Researcher: The target is a bacterial addiction module antidote protein of the HigA family.

Target sequence: MLPNTVHPGEFLQDILNDRRITQAQLARHIKVEPGVISLICKGRRGISAVMAKKLARALGTDPELWINLQSTYDLTQADDPDFGRLRA

Starting minibinder: SKHVLVVVDADKNVSVYFPDTKKPIKDARATVEKVGDGYDVTVTVEGRVFLFRNLRPAPGSPELTFATRLD

Modeller: All structures and binding outcomes here are computed predictions, not measurements.

Researcher: The first trial mutates the binder with Leu5Glu + Leu55Val + Ala58Met. Leu5 rests on target Phe11, Leu65 and Leu69, Leu55 is peripheral, and Ala58 meets target Asn68 and Thr72. What happens?

Modeller: Predicted affinity decreases sharply, and no reliable pose emerges. Burying a charged glutamate in that hydrophobic patch is a likely cause, though the mutations are not separated.

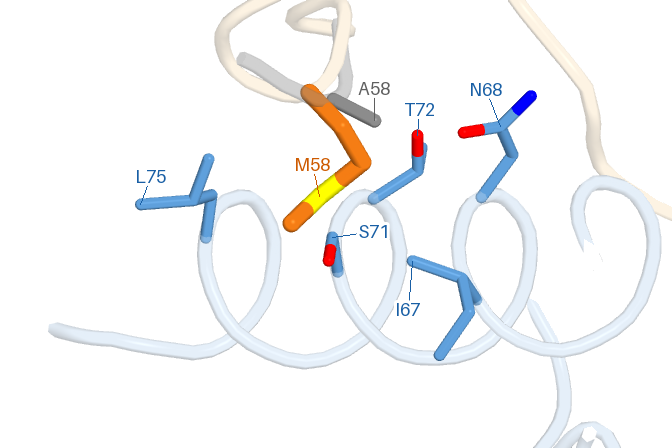
Ala58Met, overlaid on the earlier pose near target Asn68 and Thr72, with the old side chain gray, the new orange and target residues blue. Here and below, any dashes link polar atoms that lie close in one sampled model; a bond that most other predictions lack is treated as absent in the text.

Researcher: What about Asn54Lys + Arg56Ser + Pro57Thr? Binder Arg56 lies against target Leu75, salt-bridges Asp80 and makes backbone hydrogen bonds to Thr72 and Thr76. The other two make little contact.

Modeller: The predicted effect is strongly negative, with no dependable pose. Serine may cover Leu75 poorly, and losing proline may loosen the loop.

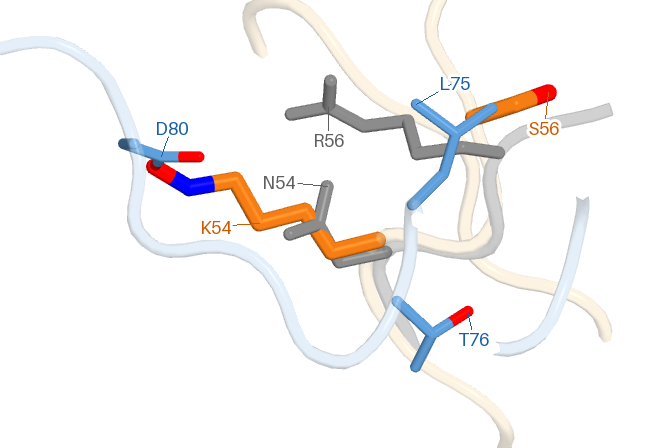
Arg56Ser and Asn54Lys with target Leu75, Thr76 and Asp80.

Researcher: And Leu55Phe + Arg56Asn? Besides replacing that arginine, this enlarges a residue that grazes target Asn4, Thr5 and Thr76.

Modeller: Predicted affinity decreases steeply, and the binder's placement is uncertain. Asparagine may be too short, or phenylalanine too bulky.

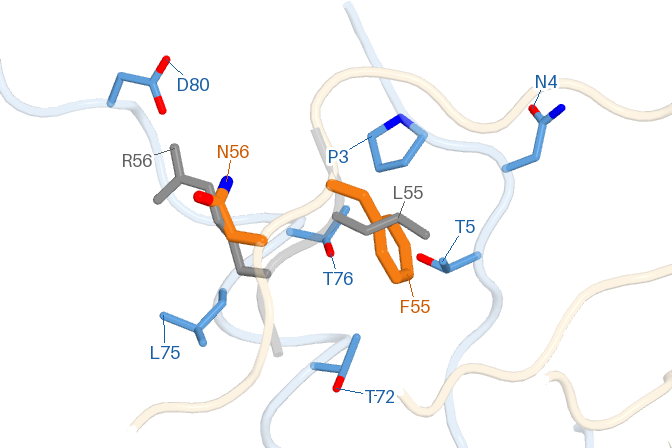
Arg56Asn and Leu55Phe with target Thr5, Leu75 and Asp80.

Researcher: How does Leu55Phe + Arg56Tyr fare at the same positions?

Modeller: Its predicted effect is also strongly negative. Binder Phe55 packs against target Thr5 and Thr76, while Tyr56 covers Leu75 and hydrogen-bonds to Asp80. These reasonable contacts do not explain the loss.

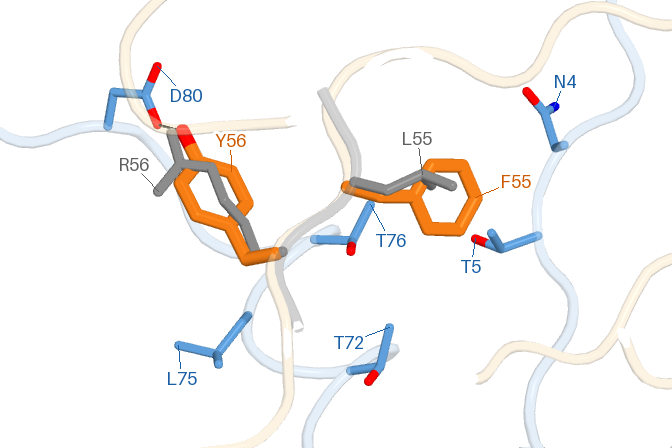
Arg56Tyr and Leu55Phe with target Thr5, Leu75, Thr76 and Asp80.

Researcher: Next is His3Lys + Ala58Thr + Phe66Ser. Binder His3 touches target Val6 and hydrogen-bonds to Glu10 and Asp14, Ala58 sits by Asn68 and Thr72, and Phe66 leans on Thr5.

Modeller: There is a large decrease in predicted affinity, without a trustworthy pose. Lysine complements the acids in charge but may miss histidine's geometry, and serine gives up aromatic packing.

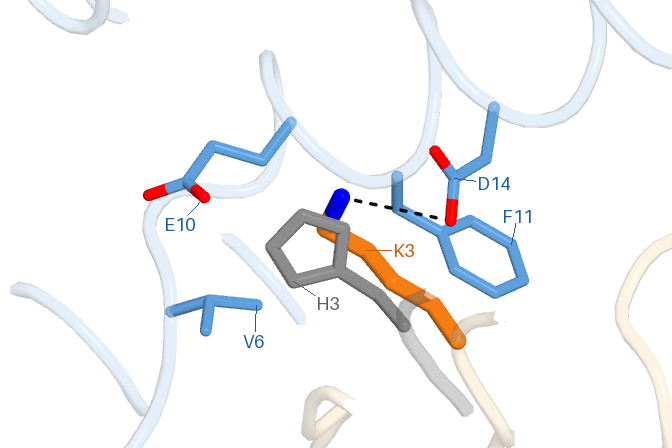
His3Lys with target Val6, Glu10 and Asp14.

Researcher: What of Lys2Leu + Phe52Met? The lysine pairs with target Asp18, and the phenylalanine contacts target Asn4.

Modeller: The predicted effect is heavily negative, and the pose is unresolved. Leucine cannot form a salt bridge, and flexible methionine may support the binder's strand less well than a ring.

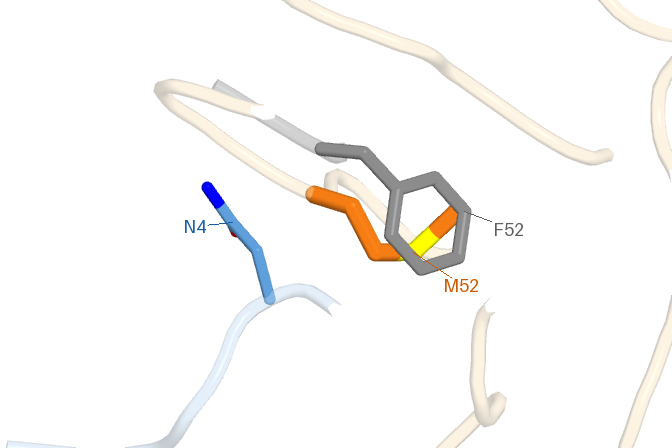
Phe52Met, overlaid on the earlier pose beside target Asn4.

Researcher: Consider Arg56Phe + Leu64Gly + Ala67Gly. Binder Arg56 spans target Leu75 and Asp80, and Leu64 brushes Thr72. Ala67 touches target Phe11 and bonds to Val6, backbone to backbone.

Modeller: Predicted affinity decreases greatly, with no credible pose. Two glycines could destabilize the strand that pairs with the target.

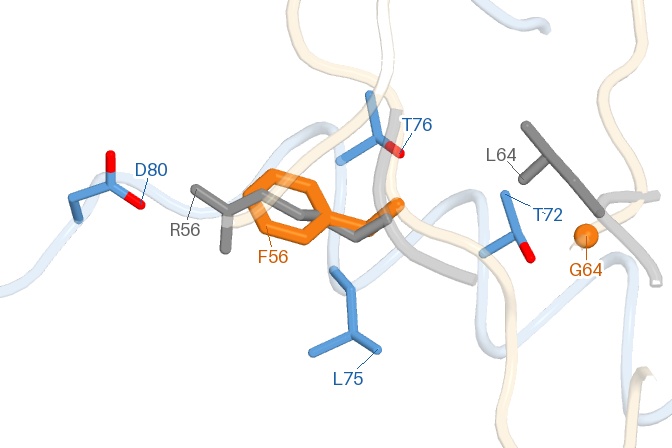
Arg56Phe and Leu64Gly, overlaid on the earlier pose near target Thr72, Leu75 and Asp80.

Researcher: And Val4Lys + Arg56Asp + Leu64Glu? Alongside the arginine, this replaces residues that only skim target Phe11 and Thr72.

Modeller: The predicted effect is severely negative, again without a settled pose. Charges replacing hydrophobic strand residues may disturb the fold, and aspartate could repel target Asp80.

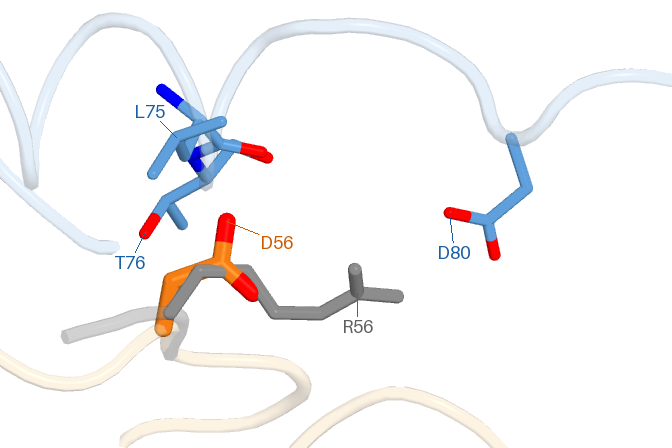
Arg56Asp, overlaid on the earlier pose near target Leu75 and Asp80.

Researcher: What does Arg53Leu + Ala67Leu do? Binder Arg53 makes a backbone hydrogen bond to target Asn4, and Ala67 adjoins Val6 and Phe11.

Modeller: Predicted affinity decreases. Binder Leu53 touches target Met1, and Leu67 reaches Val6, Pro8, Phe11 and Leu69. However, the backbone bonds to Val6 and Asn4 disappear, as does binder Lys2's salt bridge. The extra bulk may push the strands apart.

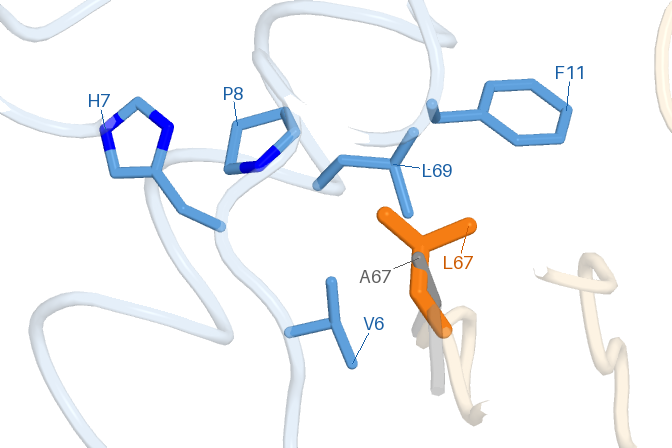
Ala67Leu with target Val6, Pro8, Phe11 and Leu69.

Researcher: Then Leu51Lys + Leu64Phe? These leucines lightly touch target Asn4 and Thr72, respectively.

Modeller: The predicted effect is negative. Neither replacement makes much contact, and binder Arg56 and Ala58 lose their backbone bonds to target Thr72, suggesting that their loop shifts.

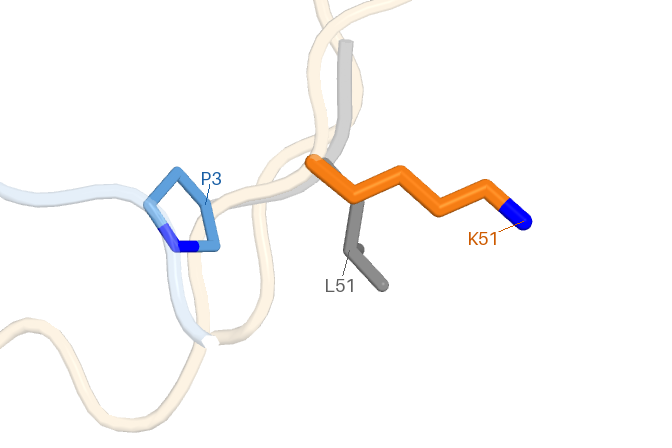
Leu51Lys beside target Pro3.

Researcher: How about Asp20Asn + Leu51Val? Binder Asp20 lies on target Ile15 and salt-bridges Arg19, while Leu51 is at the fringe near Asn4.

Modeller: Predicted affinity increases, making this the best design so far. Binder Asn20 hydrogen-bonds to target Arg19 and to Ile15's backbone, while Val51 grazes Leu2 and Pro3. The amide's ability to donate a hydrogen bond may help, as may valine's preference for strands.

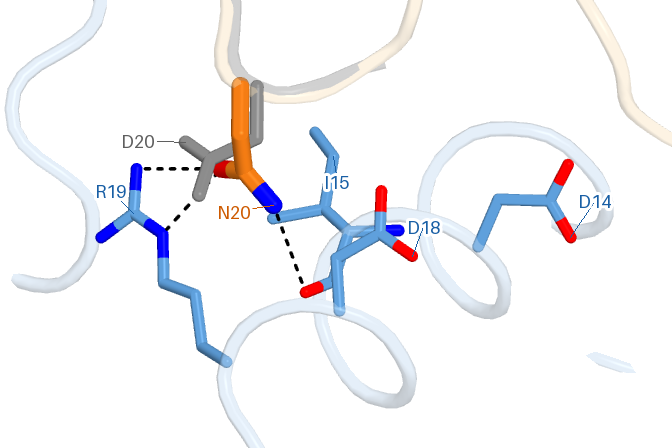
Asp20Asn with target Ile15 and Arg19.

Researcher: On that design comes Lys2Arg + Pro19Val. The lysine paired with target Asp18 in the starting design, and the proline sits against Phe11, Asp14 and Ile15.

Modeller: The predicted effect is positive, so both mutations carry forward. Binder Val19 contacts target Asp14, Ile15 and Asp18, Thr21 gains Phe11, and Thr65 gains Asn68. Binder Arg2 has no salt bridge, and Asn20 loses its hydrogen bonds. Removing proline may let the loop repack, outweighing those losses.

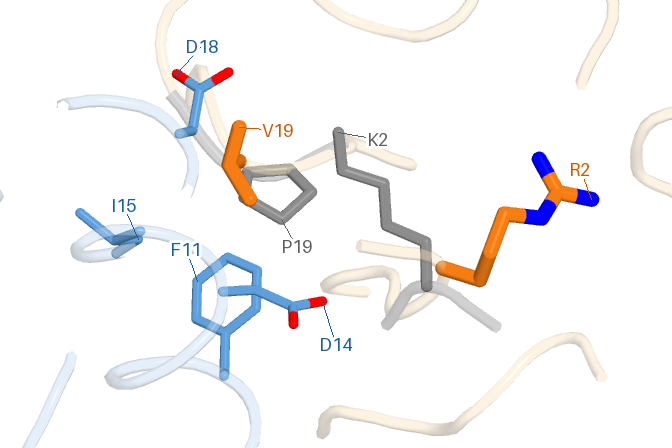
Pro19Val and Lys2Arg with target Phe11, Asp14, Ile15 and Asp18.

Researcher: What about Asn54Asp + Arg56Tyr + Leu70Ile? Binder Asn54 skirts target Thr76 and Asp80, Arg56 engages Leu75, Thr76 and Asp80, and Leu70 has no lasting contact.

Modeller: Predicted affinity increases, and this becomes the best design so far. Binder Tyr56 lies on target Leu75 with a backbone bond to Thr72, and Ile70 makes no stable contact. The salt bridge is gone and binder Asp54 sits near the like-charged target Asp80, so the contacts do not readily explain the gain. Tyrosine's earlier poor showing may reflect the accompanying Leu55Phe, though the background also differs.

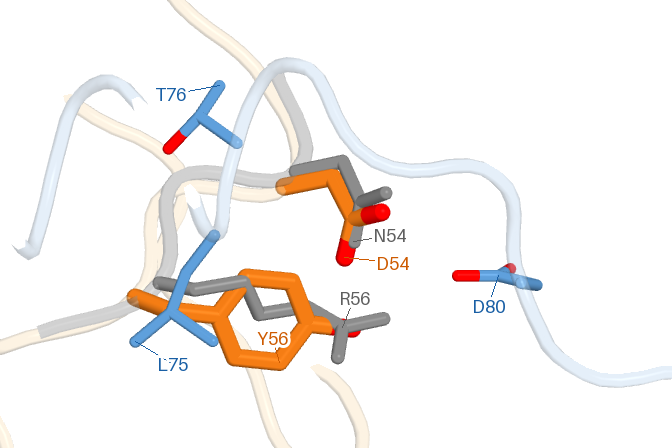
Arg56Tyr and Asn54Asp with target Leu75, Thr76 and Asp80.

Researcher: Next is His3Tyr + Val19Lys + Asp54Leu. Binder His3 bonds to target Glu10 and Asp14, Val19 rests on Asp14, Ile15 and Asp18, and Asp54 neighbours Asp80.

Modeller: The predicted effect is strongly negative, although binder Lys19 salt-bridges target Asp14 and Asp18 and Leu54 removes the like charge. Binder Tyr3 keeps a bond to target Glu10 but none to Asp14, and packing against Ile15 and Pro3 is lost. Those losses may outweigh the new charge pairs.

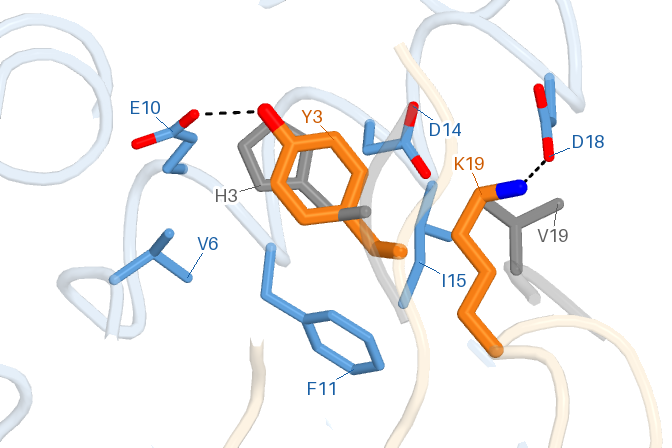
His3Tyr and Val19Lys with target Glu10, Phe11, Asp14 and Asp18.

Researcher: And Tyr56Arg + Ala67Val? The tyrosine covers target Leu75, and the alanine pairs with target Val6 beside Phe11.

Modeller: Predicted affinity decreases sharply, leaving no reliable pose. Arginine was compatible with earlier designs, so suspicion falls on branched valine crowding the backbone pairing.

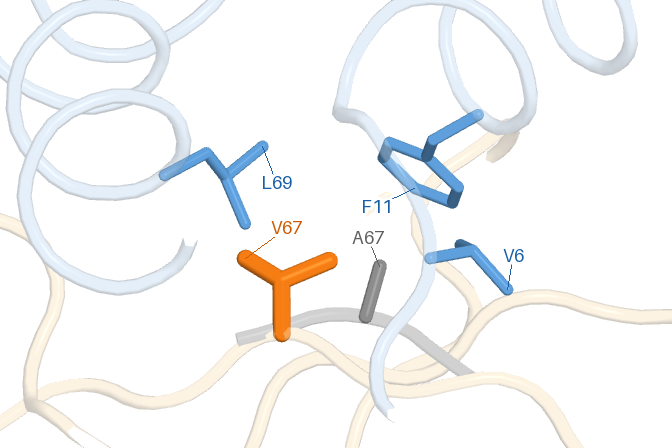
Ala67Val, overlaid on the earlier pose near target Val6, Phe11 and Leu69.

Researcher: What follows from Val7Ile + Ala58Pro? Binder Val7 has no regular target contact, while Ala58 touches target Asn68 and bonds through its backbone to Thr72.

Modeller: A negative predicted effect. Binder Ile7 stays off the interface, and Pro58 contacts target Asn68 and Ser71, but positions 56 and 58 both lose their bonds to Thr72. Proline lacks a backbone NH and restricts the loop, which could account for this.

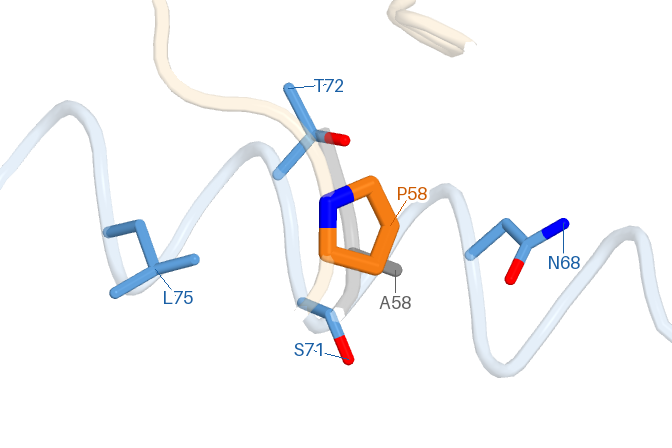
Ala58Pro with target Asn68, Ser71 and Thr72.

Researcher: How does Arg2Gln + Val4Asp + Val51Pro fare? Binder Arg2 and Val4 brush target Asp14 and Phe11, and Val51 rests on Leu2.

Modeller: Predicted affinity decreases greatly. Binder Pro51 touches target Leu2 and Pro3, and Tyr17 gains Phe11 and Leu65, but Gln2 and Asp4 make no stable contact, and His3 loses target Val6 and Glu10. Aspartate and proline both suit strands poorly and may distort the sheet.

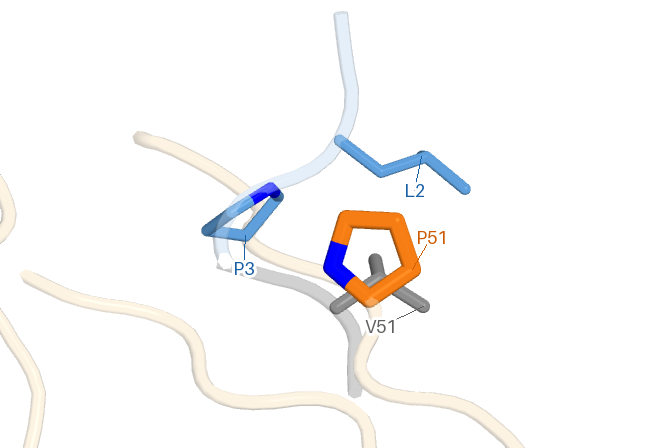
Val51Pro with target Leu2 and Pro3.

Researcher: Which design is best overall?

Modeller: The one carrying Lys2Arg + Pro19Val + Asp20Asn + Leu51Val + Asn54Asp + Arg56Tyr + Leu70Ile. Its predicted affinity is far above the start's, and its modelled interface is confident.

Final sequence: SRHVLVVVDADKNVSVYFVNTKKPIKDARATVEKVGDGYDVTVTVEGRVFVFRDLYPAPGSPELTFATRID

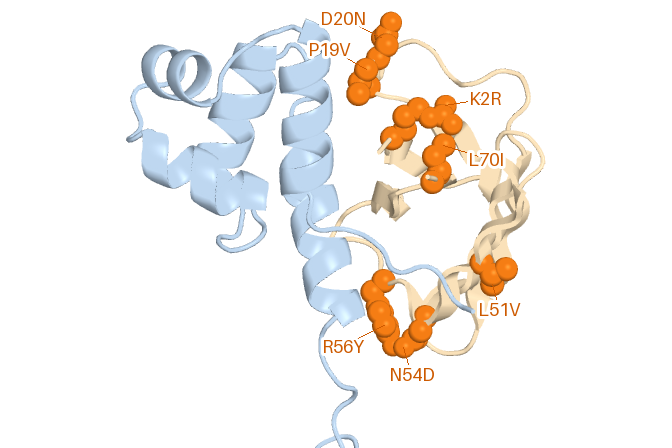
The whole final complex, with the target pale blue, the binder pale orange and side chains that differ from the start as orange spheres.

Researcher: What does this target want from a binder?

Modeller: The predictions favor hydrophobic packing framed by backbone hydrogen bonds, though no mutation was tried alone. In the binder, they favor leucine at 5 against target Phe11, Leu65 and Leu69, histidine at 3 for Glu10 and Asp14, and valine at 19 against Ile15. Small alanines suit 67 and 58, preserving bonds to target Val6 and Thr72, the latter also held by binder Thr65. Binder position 56 suits a large side chain over target Leu75, tyrosine in the best design, while Phe50, Val51, Phe52 and Phe66 cover the target's N-terminal segment.

The predictions disfavor charge in the hydrophobic patch, extra bulk at binder positions 55, 58 or 67, and glycine or proline in the contacting strands. They give little reason to chase salt bridges at the expense of packing and hydrogen bonds.